Shaping a nanobody against an Evtepia DNA metabolism protein

A glutamine on a helix, hydrogen-bonded by two binder loops, marks this site on a DNA metabolism protein from Evtepia. The binder is a nanobody, and each chain is numbered sequentially as shown. All structures and binding effects here are computed, not measured.

Target: MLYDGSFAGFLTCVGESFRQKVYPFYFLSPGVEQISLYPILETPTDQALAKSVYRSLEETVSSTFRRLITYSFLTCLPQRERTMFDLIYLAFHQALPQDLTDDRVLLLTRAIQHLTHEAHQLKGFVRFADYGGVLVGQIAPKNRVLPLLRPHFCQRLPEEAFLLHDKTHREGLFYADRKWKIRPVDHLDLDRPDQAELQCQALWRRFYQTIAIPARHNPKCRMSHMPKRYWDNLPEMQPDPMSTPQ

Starting binder and first incumbent: QVQLQESGGGLVQAGGSLRLSCTVSGRIDDDYALGWFRQAAGKGREFVAAMFLLLDLTYHTDSVKGRFTISKDSAKNTMYLQMNSLKPEDTAVYYCAHFKDPDAIKSGSDTINWGQGTQVTVSS

Predicted starting complex, target first:
Amino acid sequence: MLYDGSFAGFLTCVGESFRQKVYPFYFLSPGVEQISLYPILETPTDQALAKSVYRSLEETVSSTFRRLITYSFLTCLPQRERTMFDLIYLAFHQALPQDLTDDRVLLLTRAIQHLTHEAHQLKGFVRFADYGGVLVGQIAPKNRVLPLLRPHFCQRLPEEAFLLHDKTHREGLFYADRKWKIRPVDHLDLDRPDQAELQCQALWRRFYQTIAIPARHNPKCRMSHMPKRYWDNLPEMQPDPMSTPQ
Amino acid sequence: QVQLQESGGGLVQAGGSLRLSCTVSGRIDDDYALGWFRQAAGKGREFVAAMFLLLDLTYHTDSVKGRFTISKDSAKNTMYLQMNSLKPEDTAVYYCAHFKDPDAIKSGSDTINWGQGTQVTVSS
Repeated sequence: MLYDGSFAGFLTCVGESFRQKVYPFYFLSPGVEQISLYPILETPTDQALAKSVYRSLEETVSSTFRRLITYSFLTCLPQRERTMFDLIYLAFHQALPQDLTDDRVLLLTRAIQHLTHEAHQLKGFVRFADYGGVLVGQIAPKNRVLPLLRPHFCQRLPEEAFLLHDKTHREGLFYADRKWKIRPVDHLDLDRPDQAELQCQALWRRFYQTIAIPARHNPKCRMSHMPKRYWDNLPEMQPDPMSTPQ
Repeated sequence: QVQLQESGGGLVQAGGSLRLSCTVSGRIDDDYALGWFRQAAGKGREFVAAMFLLLDLTYHTDSVKGRFTISKDSAKNTMYLQMNSLKPEDTAVYYCAHFKDPDAIKSGSDTINWGQGTQVTVSS
């Protein structure tokens, strides 16, 4: 199945696979260098279906299982989507033990430990620099670490506007006014300071539009003096075990 | 270094129950596991159950599934093994274990930090 590389997109694939009664051989996403020898089923992200599957992971199986799936998606384990799908399939057909004893669960646990170790190391090594009133850091992790780094940097820099760019996955963690989003970031070249400031302005303008902040907030002119606001944040569908109320 | 102290072992009749405790001293990172292994007379140590602390993810070996339950009390820094429907073949020395590598439950590893052990004897 071909999907957009997001967690909601993956959960959509799960839901569509159950609706259509098909079992996918491979999961393909943007940036995966693979030509399929099988027919490609393009699966557009359906947010309503993804949310339904997300709830069912907990309600039908357990909160522990949903956390396992959520963390597993963040790992760099090759073909993790197939391993995750196999477990979801077994769980929804009541063929997975309630204590989750399965070799595939152990495989995912090892991958998750690799993810959490990488995130822990990066908490101490990320360097931010000021680009037009916004702190910008850039990383090239193996795992999708941004959701794990979010609580740490949001607590460390609560009054700042910052962007943490994951070059490997072309994603960015945007934070301002106690709100955050993880969004696609195409390319950001910090080695060209003149171009980097313009790129940051464009990214921040899109961030403010995404969270429905009025256009009167000009990122270049007043970023350091931006008022504290209550923004709509913390989508339940984001894979972030630290962001849920626990 | 993390230190482990087991308690709660003893003699029990078949079909009975016991609750083992493992009190942990020292700091434990959440990317570790706490678990139980056992060693019957004349046999090697075998895996019984573990909890990977990051997700509270539990594992049980097949022979104890549905009968034994691993849990923790973080306020008391204590892990438990509730053993129900005990059988004579459950007779062994039970060891609390602290480890990081999930593959340790399959192969054993020199990275496992062991407790002293507690004897469980199940009479027929």

Problem 1. Binder Leu55 rests against target Arg67, Leu68 and Tyr71, and binder Leu57 against target Leu100 and Val105. Should L55Q with L57I bind worse?

Solution. Yes, it is predicted to, and no reliable pose emerges. Polar glutamine may suit this greasy patch poorly, though either substitution could be responsible.

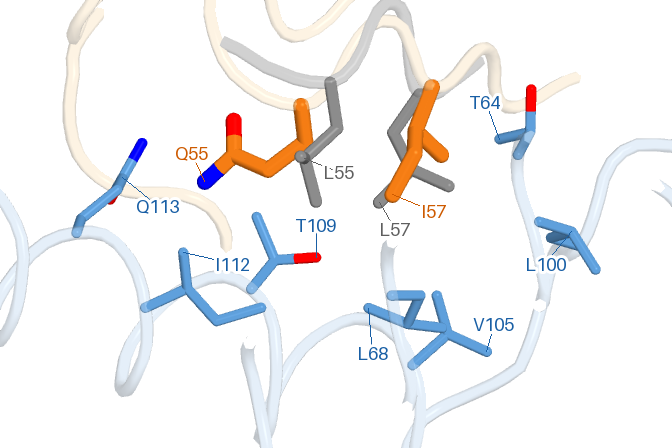
L55Q and L57I near target Leu68 and Val105, with old side chains gray, new ones orange and target residues blue. These views use one predicted model apiece and draw its polar contacts as dashes; some don't hold up in repeat predictions, and the text doesn't count them.

Problem 2. Binder Asp103 forms a salt bridge with target Arg110, while binder Asp101 has no steady contact. Is D101P with D103N tolerated?

Solution. No, predicted affinity falls, and the pose is uncertain. Losing the bridge or constraining CDR3 with proline might contribute.

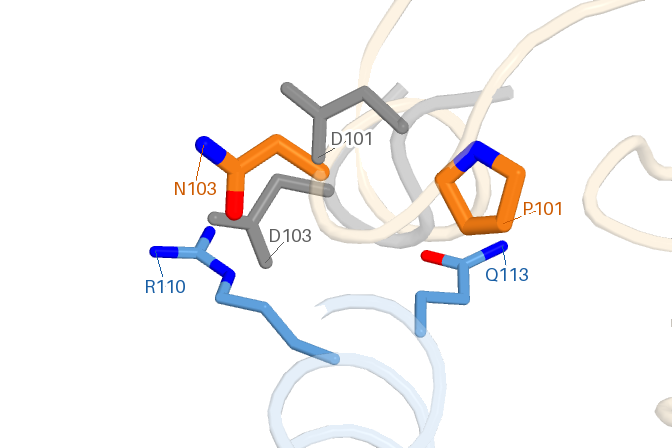
D101P and D103N overlaid on the earlier pose, near target Arg110 and Gln113.

Problem 3. Binder Pro102 touches target Thr109, Arg110 and Gln113. Does P102A, with L55I at the target's Tyr71 patch, strengthen, weaken or preserve binding?

Solution. It weakens binding, by this estimate. Without a dependable pose, the cause stays open.

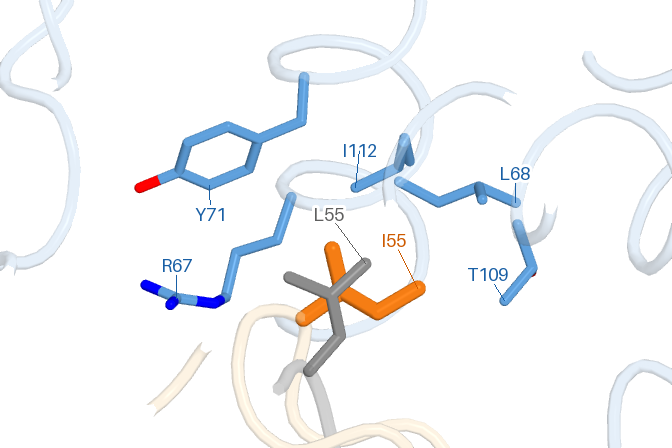
L55I near target Arg67, Leu68 and Tyr71.

Problem 4. Binder Pro102 and Asp103 both meet target Arg110. Should P102A with D103L bind worse?

Solution. No, it is predicted to bind better and becomes the incumbent. Ala102 touches target Thr109 and Arg110, and its backbone hydrogen-bonds to Gln113. Binder Leu103 lies against target Arg110, suggesting that nonpolar packing can replace that salt bridge, though neither substitution is tested alone.

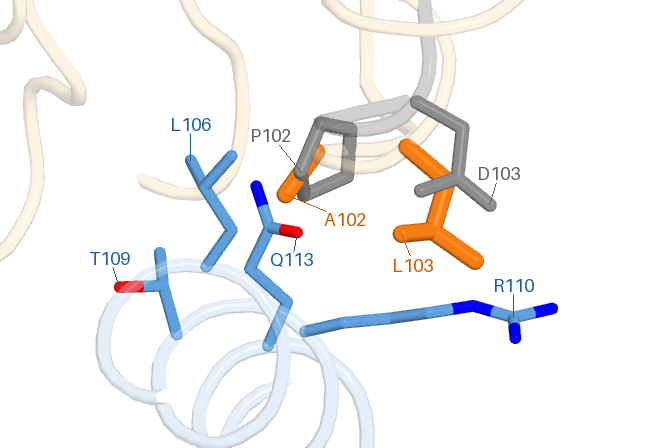
P102A and D103L near target Thr109, Arg110 and Gln113.

Problem 5. Binder Lys100 hydrogen-bonds to target His117 and, through backbone, Gln113. Binder Lys106 pairs with target Asp103 and touches Leu106. Is K100Q with K106Y tolerated?

Solution. No, predicted affinity drops sharply, leaving no trustworthy pose. Removing two positive charges, one in a salt bridge, may be costly.

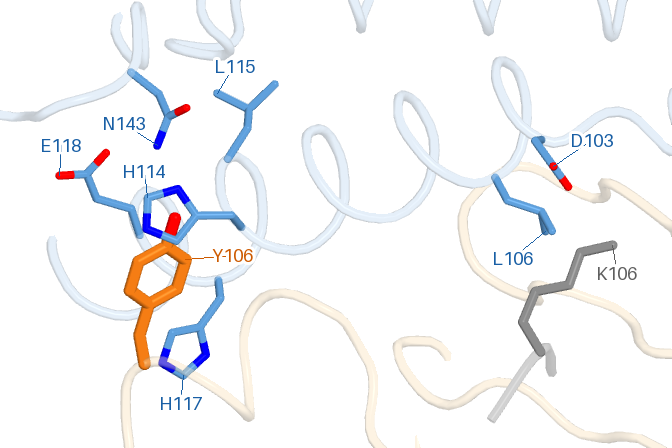
K106Y overlaid on the earlier pose, with target Asp103 and Leu106.

Problem 6. Binder Leu57 now contacts target Thr64 and Thr109, and binder Ile105 grazes target Leu106. What does L57G with I105S do to binding?

Solution. It greatly weakens modelled binding. The pose is unresolved, but both substitutions remove nonpolar bulk that probably covers the target.

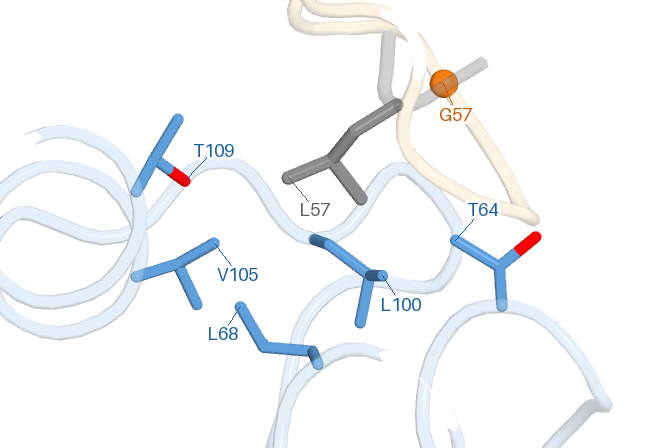
L57G overlaid on the earlier pose, near target Thr64 and Thr109.

Problem 7. Binder Asp101 now forms a salt bridge with target Arg110, and binder Lys100 still reaches target His117. Should K100Y with D101M bind worse?

Solution. Yes, far worse by prediction, with no convincing pose. Sacrificing those polar links is a plausible cause.

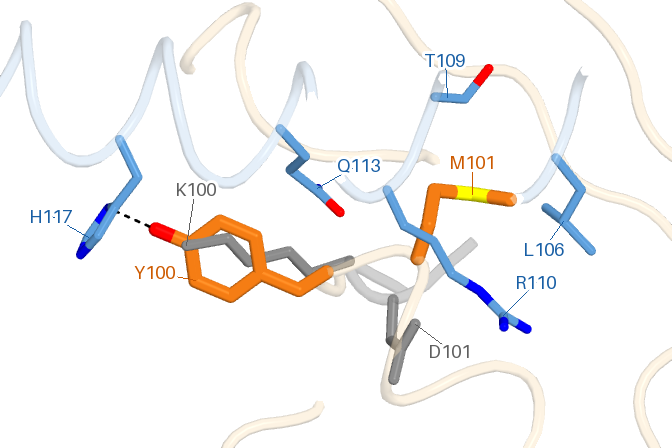
K100Y and D101M near target Arg110, Gln113 and His117.

Problem 8. Binder Asp31 and Lys100 each make a backbone hydrogen bond with target Gln113. Is D31N with K100I tolerated?

Solution. Yes, predicted affinity is about unchanged, so the incumbent stays. Asn31 adds hydrogen bonds to target Gln113 and Thr116, while Ile100 loses the one to target His117. Gain and loss may cancel.

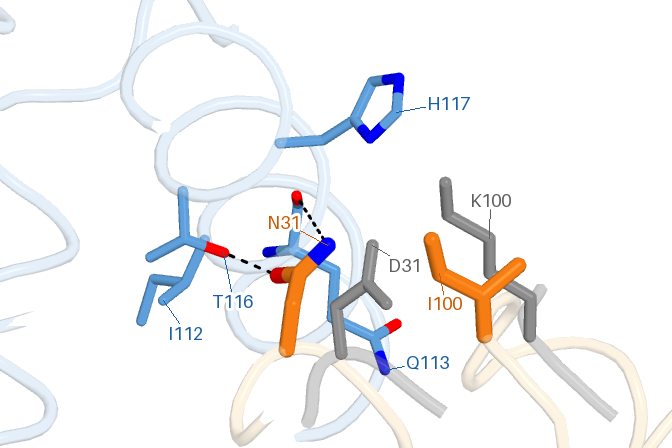
D31N and K100I near target Gln113, Thr116 and His117.

Problem 9. Binder Tyr59 touches target Leu100 and Val105 and hydrogen-bonds to Thr109. Does Y59F, with D31N beside target Gln113, strengthen, weaken or preserve binding?

Solution. It strengthens computed binding, and both substitutions are kept. Phe59 settles against target Thr101, Val105 and Leu106, while Asn31 again bonds to target Gln113 and Thr116. The ring's largely nonpolar surroundings may make a hydroxyl unnecessary.

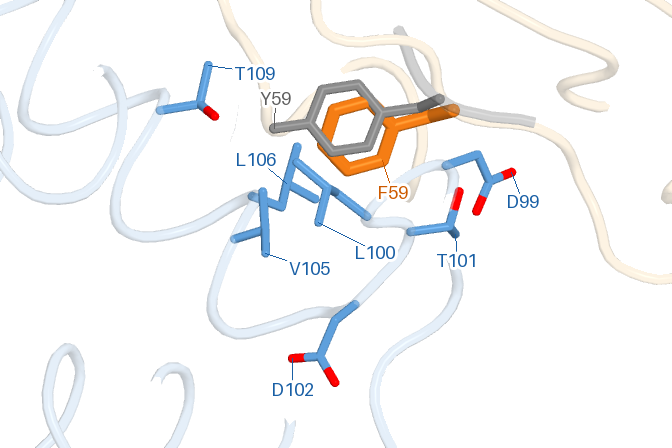
Y59F near target Thr101, Val105 and Leu106.

Problem 10. Binder Leu55 still sits on the target's Tyr71 patch, and binder Lys100 bonds to target His117. Should L55I with K100I bind worse?

Solution. Yes, much worse in the prediction, and no pose is reliable. Losing the histidine bond may matter, but K100I is tolerated in variant 8, so that explanation is incomplete.

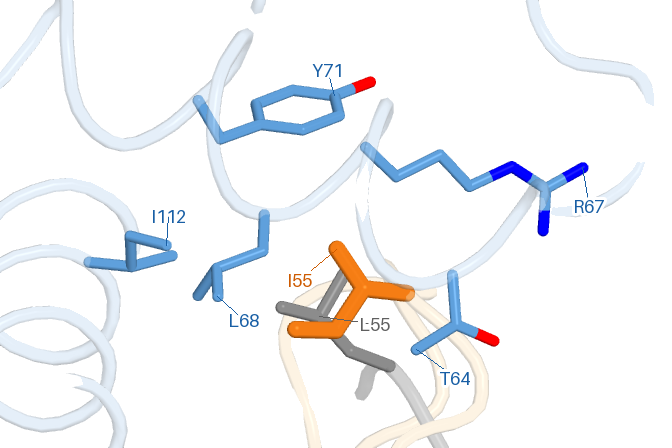
L55I near target Arg67, Tyr71 and Ile112.

Problem 11. Binder Asp56 lacks a steady contact, while neighboring Leu55 touches target Arg67, Leu68 and Tyr71. Is L55I with D56G tolerated?

Solution. No, expected affinity falls. Ile55 meets target Tyr71 and Ile112 and makes a backbone bond to Arg67, but loses Leu68. Gly56 only brushes target Thr64 and may loosen CDR2.

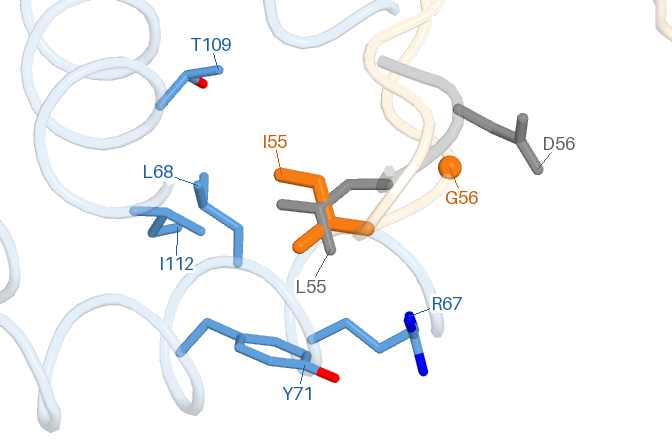
L55I and D56G near target Arg67, Tyr71 and Ile112.

Problem 12. Binder Leu57 contacts target Thr64, Leu100 and Thr109, and binder Leu103 contacts target Arg110. How does L57I with L103V affect binding?

Solution. It weakens binding, by this estimate. Ile57 shifts to target Thr64, Leu68 and Val105. Val103 keeps the arginine contact, but binder Ile105 and Lys106 lose their contacts, including a salt bridge. Branching nearer the backbone may displace the loops.

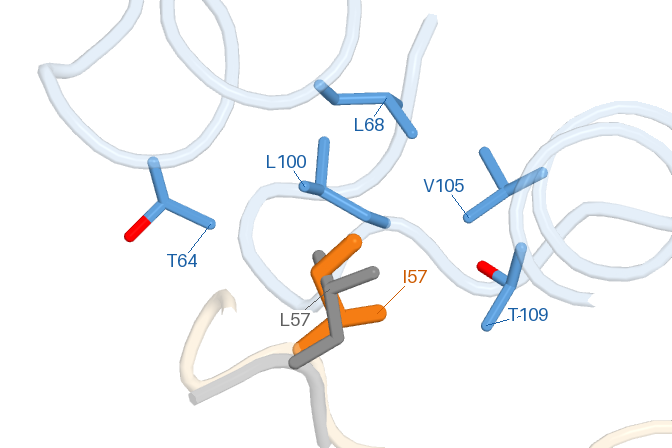
L57I near target Thr64, Leu68 and Val105.

Problem 13. Binder Leu53 and Phe99 make no lasting target contact. Should L53P with F99V bind worse?

Solution. No, predicted binding improves, and both carry forward. Neither new residue steadily touches the target, yet binder Asp101 gains packing against target Arg110, and binder Leu103 against target Leu107. The benefit may come indirectly, through loop shape.

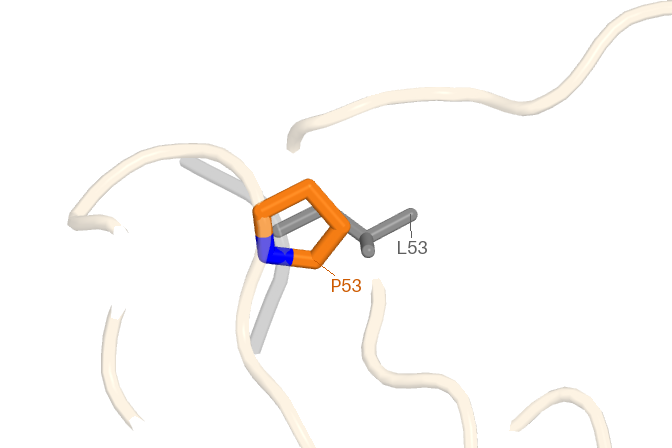
L53P, with no target residue close enough to draw.

Problem 14. Binder Leu55 now touches target Tyr71 and Ile112, with a backbone bond to Arg67. The binder's own Ile112 has no steady contact. Is L55I with I112D tolerated?

Solution. Yes, predicted affinity even improves, giving a new incumbent. Ile55 spans target Arg67, Leu68, Tyr71 and Ile112, while binder Asp112 finds no steady partner. Target Gln113 loses binder Asn31 but gains Phe52 and Val99. Since earlier L55I variants lose, the gain may depend on I112D or the altered background.

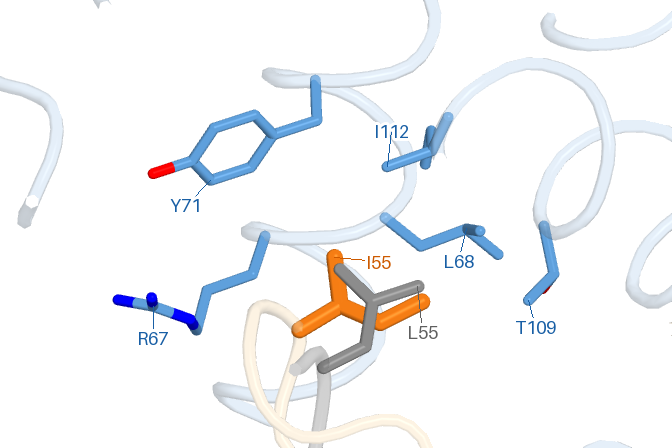
L55I near target Arg67, Leu68, Tyr71 and Ile112.

Problem 15. Binder Asp29 leans on target His120, and binder Asp30 skims target Met242. Does D29G with D30N strengthen, weaken or preserve binding?

Solution. It weakens predicted binding. Gly29 scarcely reaches the histidine and Asn30 has no stable contact, so lost packing or negative charge may be responsible.

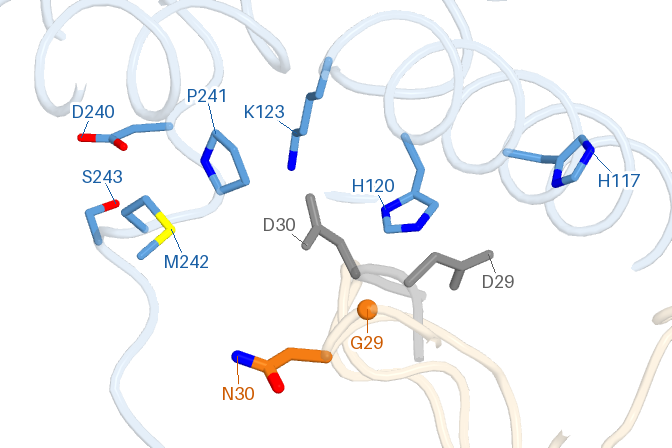
D29G and D30N near target His120 and Met242.

The best design is variant 14, predicted to bind far better than the start. It carries D31N, L53P, L55I, Y59F, F99V, P102A, D103L and I112D.

Final binder: QVQLQESGGGLVQAGGSLRLSCTVSGRIDDNYALGWFRQAAGKGREFVAAMFPLIDLTFHTDSVKGRFTISKDSAKNTMYLQMNSLKPEDTAVYYCAHVKDALAIKSGSDTDNWGQGTQVTVSS

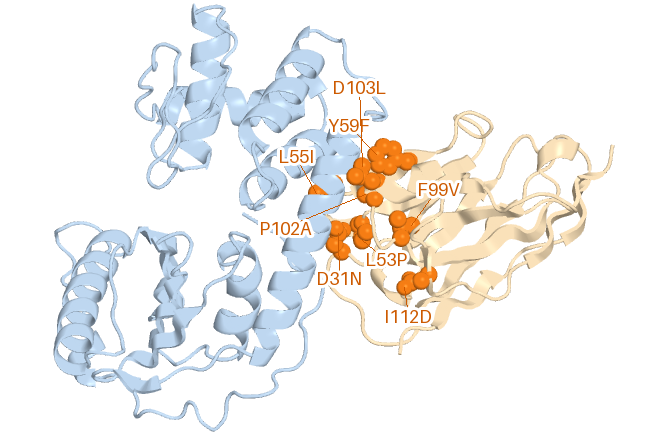
The final complex, with target pale blue, binder pale orange and substituted side chains as orange spheres.

The predictions favor a largely nonpolar CDR2: binder Ile55 on the target's Tyr71 patch, Leu57 on target Thr64 and Leu100, and aromatic Phe52 and Phe59 on target Thr109 and Leu106, respectively. Around target Arg110, they favor acidic Asp101, small Ala102 and nonpolar Leu103 in the binder, with backbone hydrogen bonds to target Gln113. Polar binder Asp29 and Asn31 cover target His120 and Thr116.

They disfavor glycine at binder positions 29, 56 and 57, glutamine at 55, and replacing Lys100 together with Asp101 or Lys106. Every variant pairs two substitutions, so each single-position preference remains an inference.